# Designing a minibinder against phage minor tail protein G

The target is phage minor tail protein G from Providencia, or possibly one domain of it: MFLKKKEIKIGEEVIILSELTALQRAEYFELLVHQDSELENLKGHALGAKANRHGVEQLTWIVSRSIWNTDRNRDIETIYQEILDNWGDSALKAAFDTASKLSGMSNDSDPSEKEGQEAQEPESLEK

The starting binder has 64 residues: EEEEEEEEERVIRMFEILIRILKDKGDDEKLKRQREIIEALFESGATYSVIMATIHSPLILVLQ

Predicted complex (target, then binder):
């Protein structure tokens, strides 16, 4: 068993997240395909409502498995429901980003990311 | 009050990133459908987290 782990802090709580297994990544893709099929005939408000629910479920699915991999004695559905019912958006995003990065599921660098190296004003005008 | 304008700029920038990514994939039919889904998410008031997850979805990025 060789899964990467990382601690993150959410508010005052420390959460341990783990890499997803290869099987779990395959299961996640199966979830994505299934949910996409549910959108097939939807438009407008119905499309937005269901896609929004799917997005929350996708984030929660990844985070719940990531947490569960650190303690497989816990019930996965209990972890999943706890996150759905109790986690705010920022907490869910932070955990999802970490779990995805550990699992090799992050995309590459955001191309709009700015490099924060400001050129110094090298010339002093005090002379 | 100025914070509302900054958040709107972030939403617009995120949407522009989405369009660029979808155009770069080159699958016109999937691009149109995914664009429709993202636009519907914006209109439904989805959070930034949900929209970003949809934009970066492995299903979109791993075209078969």
């Amino acid at each position: 068993m060789f899964l990467k782990k990382k601690e993150i802090k959410i508010g005052e709580e420390v959460i341990i997240l783990s890499e997803l297994t290869a099987l779990q990544r395959a299961e996640y893709f199966e979830l994505l395909v299934h949910q996409d099929s549910e959108l097939e005939n939807l438009k407008g408000h119905a499309l937005g409502a269901k896609a929004n629910r799917h997005g929350v479920e996708q984030l929660t699915w990844i985070v719940s498995r990531s947490i569960w991999n650190t303690d497989r004695n816990r019930d996965i559905e209990t972890i999943y429901q706890e996150i759905l019912d109790n986690w705010g958006d920022s907490a869910l995003k932070a955990a999802f980003d970490t779990a995805s990065k550990l699992s090799g599921m992050s995309n590459d660098s955001d191309p709009s990311e700015k490099e924060g190296q400001e050129a110094q004003e090298p010339e002093s005008l005090e002379k | 009050e100025e914070e509302e304008e900054e958040e709107e700029e972030r939403v617009i920038r995120m949407f522009e990133i989405l369009i660029r990514i979808l155009k770069d994939k080159g699958d016109d039919e999937k691009l149109k459908r995914q664009r429709e889904i993202i636009e519907a998410l914006f209109e439904s008031g989805a959070t930034y987290s949900v929209i970003m997850a949809t934009i970066h979805s492995p299903l979109i990025l791993v075209l078969q």

The target's site is mostly helical. It combines hydrophobic residues (Phe29, Leu32, Leu47, Leu59, Leu92, Phe96), small ones (Gly48, Ala51, Gly55) and polar ones (Asn52, Gln58, Asp89, Lys93), with a loop from Asn41 to Gly44.

Every structure and outcome here is computed, not measured in a laboratory. Each candidate is compared with the reference, the best design so far.

## 1. Leu41Phe/Leu61Val

The starting binder has no reliable placement on the target, so its contacts are unknown. Is there any binding benefit from enlarging its Leu41, in helix 2, and shortening Leu61, in helix 3?

None: the pair is a predicted liability. Placement stays uncertain, leaving no contacts to explain the loss.

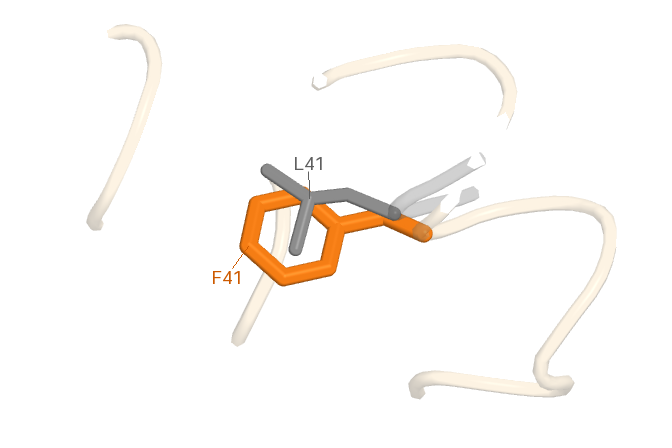
Leu41Phe is shown with the old side chain gray and the new one orange; target residues, blue in close-ups, are too distant to appear. The close-ups each come from a single predicted structure, whose polar contacts are dashed; the text follows the consensus of the predictions, so the two can differ.

## 2. Arg33Ser/Glu36Trp

Had the binder traded these two charged residues of helix 2, both without known partners, for serine and tryptophan, would it hold the target more firmly?

No, less firmly, according to the prediction. Neither version docks convincingly, so the cause remains open.

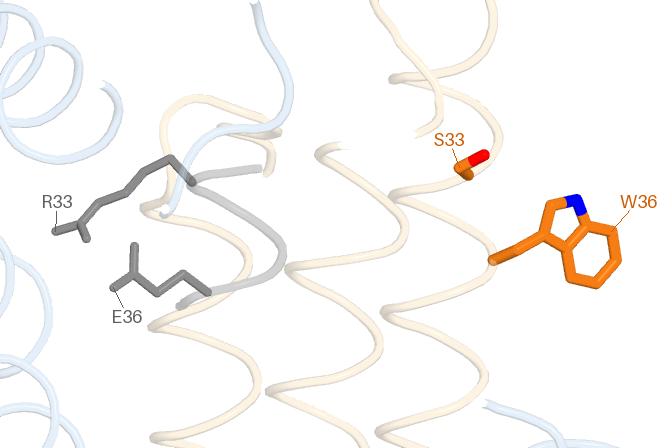
Arg33Ser/Glu36Trp is shown with the binders overlaid and no target residue near enough to draw.

## 3. Ile38Val

This edit trims one carbon from a helix 2 side chain whose contacts are unknown. Does the candidate gain or lose affinity?

Neither gain nor loss is predicted. Its position remains unresolved, and the starting design stays the reference.

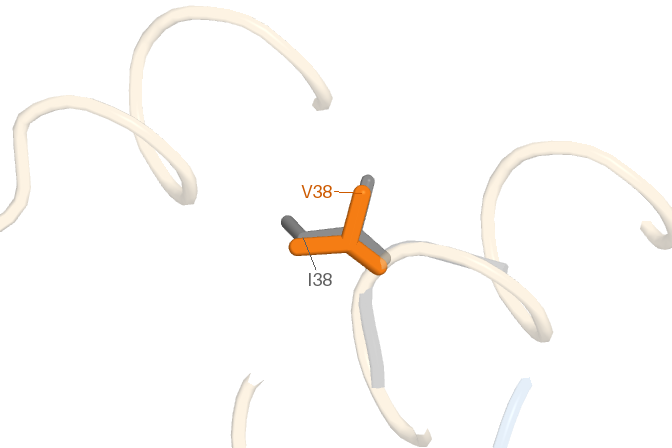
Ile38Val is shown with no target residue within drawing distance.

## 4. Arg33Lys/Val50Gly

One edit keeps a positive charge in helix 2, and the other removes a side chain from helix 3. Is this an improvement on the unplaced reference?

No, modelled binding is neither better nor worse, and the edits are dropped. The candidate does take a definite position, however. Its Lys33 hydrogen-bonds to the backbone of target Leu39 and Leu42 and rests against Glu40, while its Gly50 grazes target Ala51, Asn52 and Gly55.

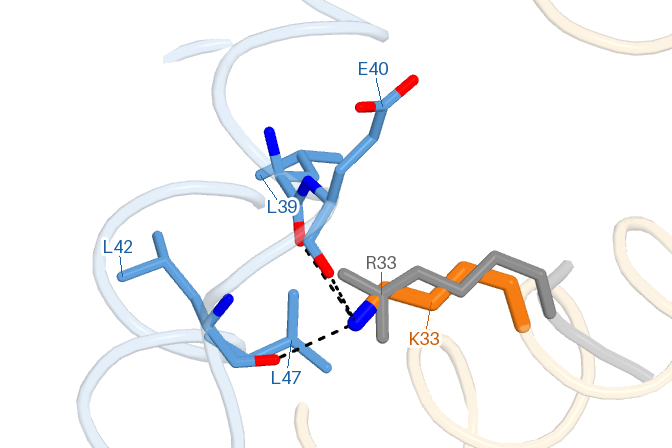
Arg33Lys is shown with target Leu39, Glu40, Leu42 and Leu47.

## 5. Ala40Lys/Val50Leu

Neither binder residue has an established partner in the reference. Does binding benefit from lengthening both and adding a charge at position 40?

It does not; the computed effect is harmful. Without a dependable complex, the loss cannot be traced to a contact.

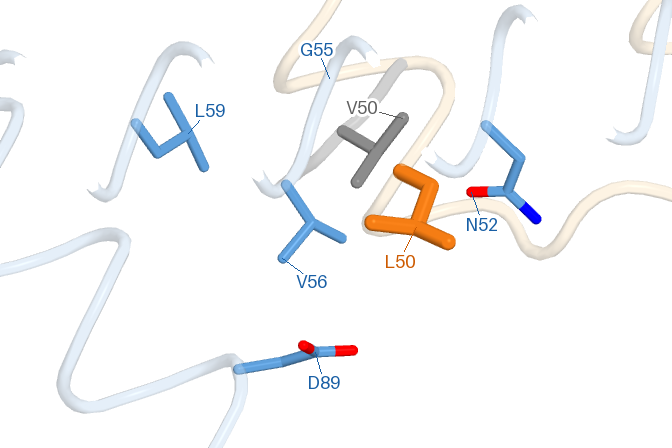
Val50Leu is shown with target Asn52, Gly55, Val56, Leu59 and Asp89.

## 6. Glu8Lys/Ser49Phe/Leu59Ile

These edits reverse a charge in helix 1 and, in helix 3, add an aromatic ring and move a side-chain branch. Would the still unplaced binder hold on more firmly with them?

Yes, a firmer hold is predicted, and this becomes the reference. The binder now docks, with Phe49 against target Leu59, Leu92 and Lys93. Its Ile59 only brushes target Asn107, and Lys8 finds no lasting partner. A ring suits two leucines and lysine's hydrocarbon stem, making Phe49 the likeliest contributor, though no candidate isolates it.

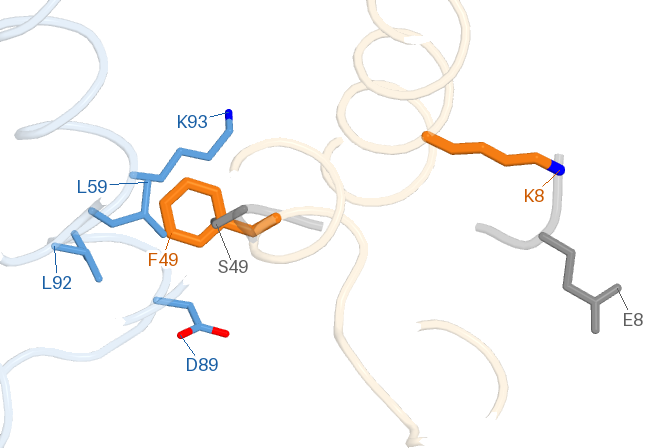
Ser49Phe and Glu8Lys are shown with target Leu59, Asp89, Leu92 and Lys93.

## 7. Phe42Leu/Ser57Gly

Binder Phe42 makes no consistent target contact, whereas Ser57 lies against target Leu32 and hydrogen-bonds to Gln58. Does shrinking both raise or lower affinity?

Predicted affinity falls sharply, and the binder loses its defined position. Glycine removes the hydroxyl and may loosen helix 3, while Phe42 may support the binder's own fold.

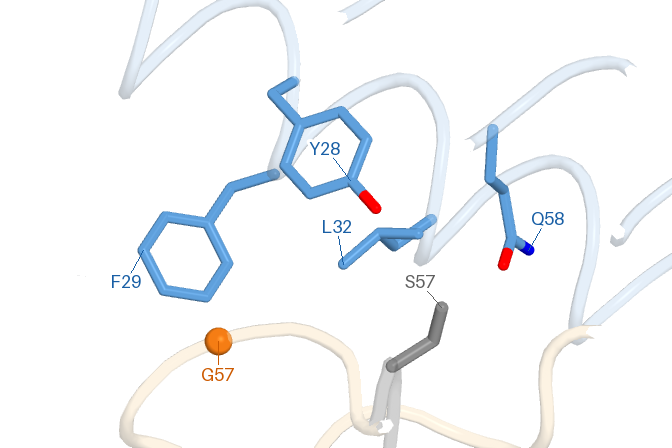
Ser57Gly is shown with target Tyr28, Phe29, Leu32 and Gln58.

## 8. His56Arg

His56, in binder helix 3, hydrogen-bonds to the backbone of target Met105. Does arginine improve binding?

Yes, the predicted improvement is large, and the edit is carried forward. Arg56 lies against target Phe96, plausibly because its flat, positive end suits an aromatic ring.

The effects spread: binder Ser44 and Ala46 gain a hydrogen bond and a packing contact, respectively, with target Asn52, and binder Thr47 hydrogen-bonds to target Asp89. Binder Ser57 loses its bond to target Gln58. Better overall seating may therefore supply part of the gain.

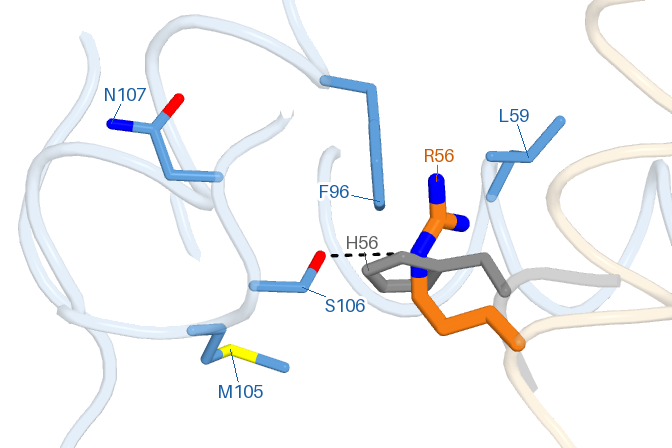
His56Arg is shown with target Leu59, Phe96, Met105, Ser106 and Asn107.

## 9. Arg56Tyr/Ser57Leu/Gln64Arg

Binder Arg56, Ser57 and the terminal Gln64 meet target Phe96, Leu32 and Phe29, respectively. Is there any benefit in replacing all three?

None; they are a severe liability in the prediction, which no longer places the binder reliably. Losing the cation beside target Phe96 or crowding Leu32 could be responsible, but the effects cannot be separated.

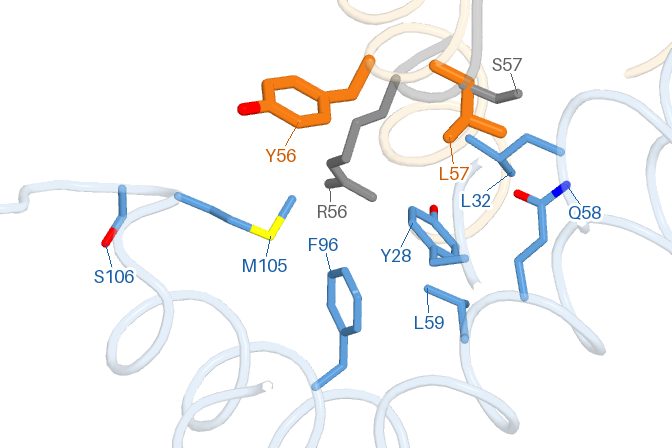
Arg56Tyr/Ser57Leu is shown with target residues including Leu32, Gln58 and Phe96.

## 10. Glu36Phe/Ala53Met/Ile60Trp

Binder Glu36 meets target Leu47. In helix 3, Ala53 sits against target Gly55 and Leu59, and Ile60 against target Phe29 and Leu32. Would bulkier hydrophobic side chains give a firmer grip?

No, the expected grip is far weaker, with no clear docking arrangement. These positions may already fit closely, so added bulk could obstruct them even where the surface is hydrophobic.

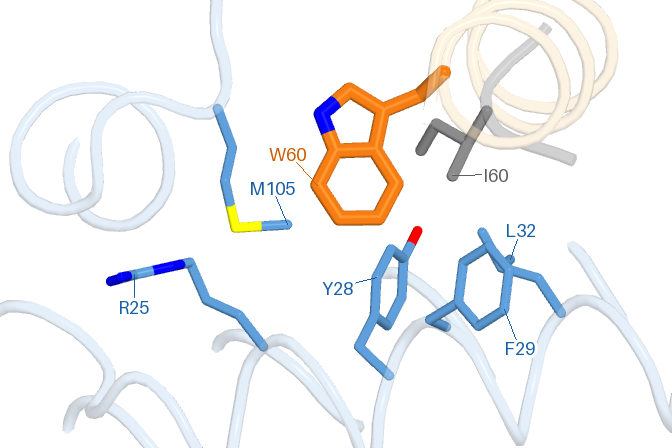
Ile60Trp is shown with target Arg25, Tyr28, Phe29, Leu32 and Met105.

## 11. Ala53Ser/Thr54Val

Binder Ala53 rests on target Gly55 and Leu59, and its neighbour Thr54 skims target Ala51, Gly55 and Gln58. Is affinity gained or lost when the first acquires a hydroxyl and the second gives one up?

It is gained, by prediction, and both edits enter the reference. Ser53 keeps alanine's contacts and adds a hydrogen bond to target Gln58, while Val54 retains threonine's light touches. Serine seems small enough to fit while supplying a polar partner, although the more hydrophobic valine may also help.

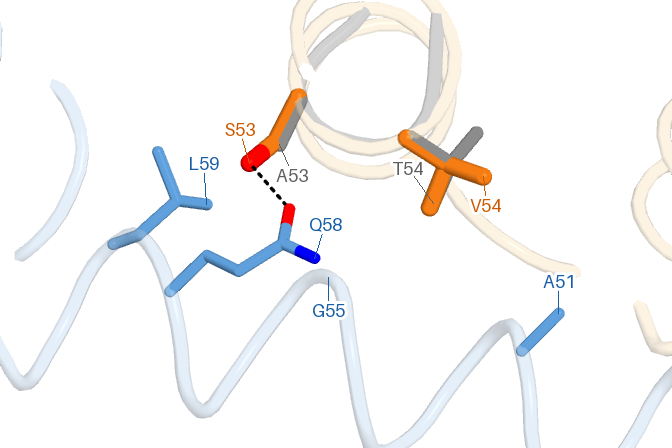
Ala53Ser/Thr54Val is shown with target Ala51, Gly55, Gln58 and Leu59.

## 12. Ala46Gln/Gln64Ser

Ala46, in the loop between binder helices 2 and 3, contacts target Asn52, and binder Gln64 contacts target Phe29. Is lengthening one and shortening the other an improvement?

No, it is a large computed regression. The binder docks differently, with Gln46 still against target Asn52 and Ser64 lacking a stable partner. The larger loop residue may disturb the seating, or the lost terminal contact may matter.

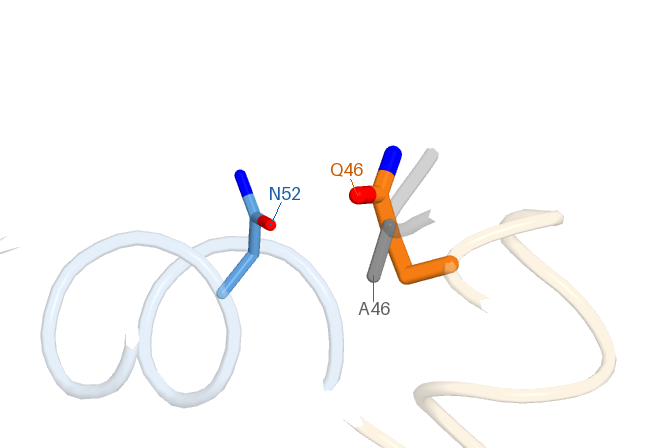
Ala46Gln is shown with target Asn52, the two binders overlaid.

## 13. Glu7Leu/Arg33Pro

Binder Glu7, in helix 1, just reaches target Lys93. Binder Arg33 hydrogen-bonds to the backbone of target Leu39 and Leu42 and leans on Leu47. Do leucine and proline bring any benefit?

None: predicted binding is much worse, and placement becomes uncertain. Proline cannot donate those hydrogen bonds and may distort helix 2, while leucine removes a charge complementary to target Lys93.

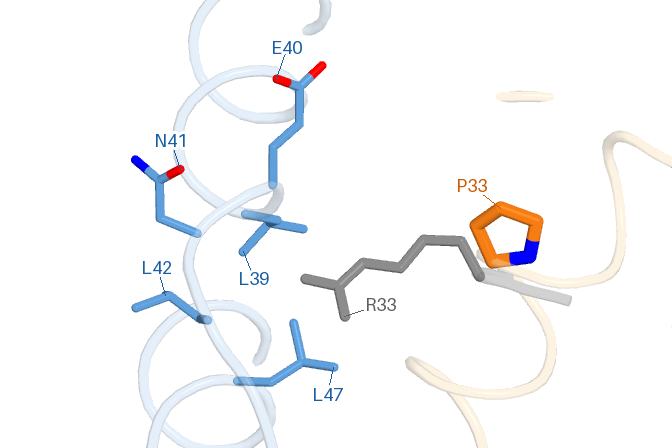
Arg33Pro is shown with target Leu39, Glu40, Asn41, Leu42 and Leu47.

## 14. Ala40Gly

Ala40, in binder helix 2, nestles against target Leu47. Without its methyl group, would the binder hold more firmly?

No, about as firmly as before in the model, so alanine stays. Gly40 lightly meets target Gly48. Binder Val54 settles onto target Ala51 as binder Ser44 leaves target Gly48, changes that may offset each other.

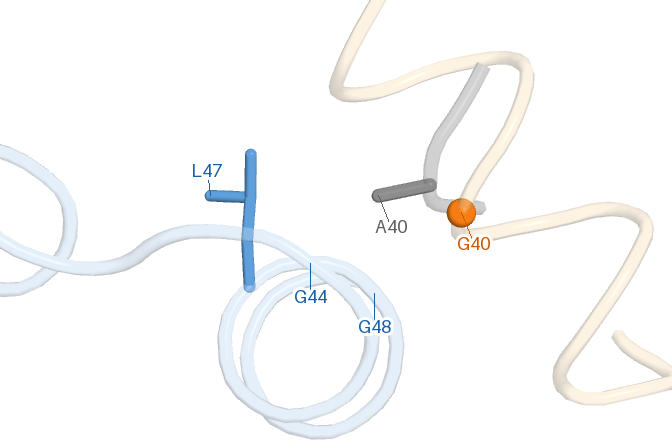
Ala40Gly is shown with target Gly44, Leu47 and Gly48.

## 15. Ala46Leu/Ser53Asp

Binder Ala46 touches target Asn52, while Ser53 fits against target Gly55 and Leu59 and bonds to Gln58. Does this candidate lose or gain affinity?

It loses a great deal of predicted affinity, along with any settled position. Burying aspartate's charge beside a leucine is probably costly, and a larger residue at binder position 46 may again interfere.

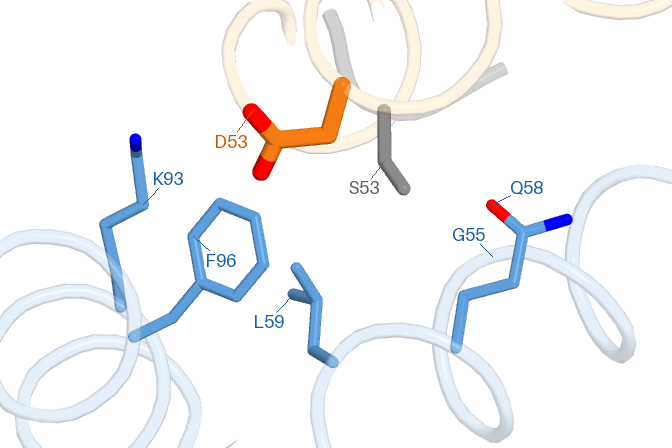
Ser53Asp is shown with target Gly55, Gln58, Leu59, Lys93 and Phe96.

## 16. Met14Leu/Thr47Pro

Met14, in binder helix 1, grazes target Asn107. Thr47, in the binder's loop, contacts and hydrogen-bonds to target Asp89. Do these edits improve binding?

Yes, modelled binding improves, and both are kept. Leu14 and Pro47 make only glancing contacts, with target Asp110 and Asp89 respectively. The binder shifts: Phe49 gains target Asp89 and leaves Phe96, while binder Val50 and Ser53 lose their respective packing against target Asn52 and Gly55. These contacts do not readily explain the gain, though proline may stiffen the loop in a useful shape.

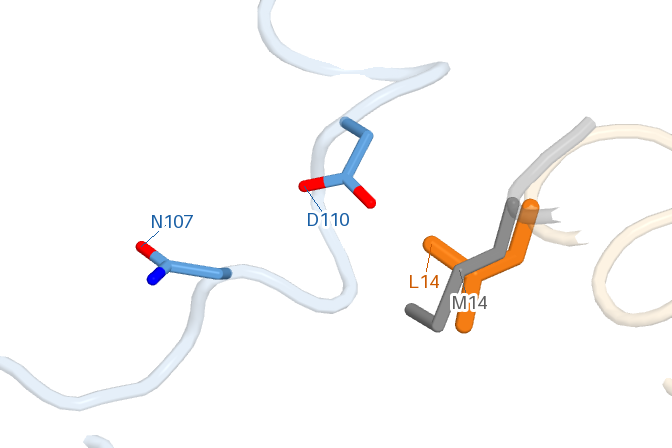
Met14Leu is shown with target Asn107 and Asp110.

## The resulting design and what the target favors

Candidate 16 is the best design overall: EEEEEEEKERVIRLFEILIRILKDKGDDEKLKRQREIIEALFESGAPYFVIMSVIRSPIILVLQ

It carries Glu8Lys/Met14Leu/Thr47Pro/Ser49Phe/Ala53Ser/Thr54Val/His56Arg/Leu59Ile. Its predicted binding is far better than the starting design's, and its interface is modelled with confidence.

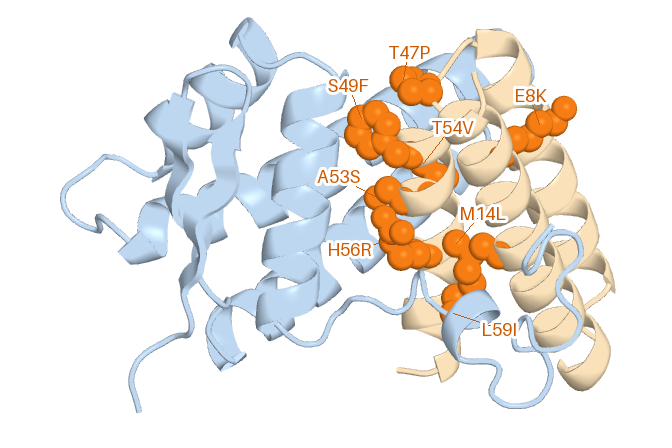
The final complex shows the target in pale blue and the binder in pale orange, with side chains that differ from the start as orange spheres.

The predictions favor an interface built around binder helix 3. The clearest evidence supports arginine at 56, against target Phe96. Combined edits support an aromatic ring at 49, against target Leu59, Leu92 and Lys93, and a small, neutral hydrogen-bonding residue at 53, beside target Gln58. Further along, the binder's small Ser57 and aliphatic Ile60 and Leu61 cover the patch around target Phe29 and Leu32.

In helix 2, the modelled contacts suggest a long hydrogen-bond donor at 33 to reach the backbone of target Leu39 and Leu42. Binder Glu36, Ile37 and Ala40 surround target Leu47, and binder Leu41 and Ser44 meet target Asn52. The favored loop keeps Ala46 small and accepts Pro47, while Glu7 in helix 1 forms a salt bridge with target Lys93.

The predictions disfavor candidates with extra bulk at binder positions 46 or 60, aromatic rings at 36, methionine or aspartate at 53, glycine or leucine at 57, and serine or proline at 33. Each of these appears only alongside other edits, so its individual cost remains uncertain.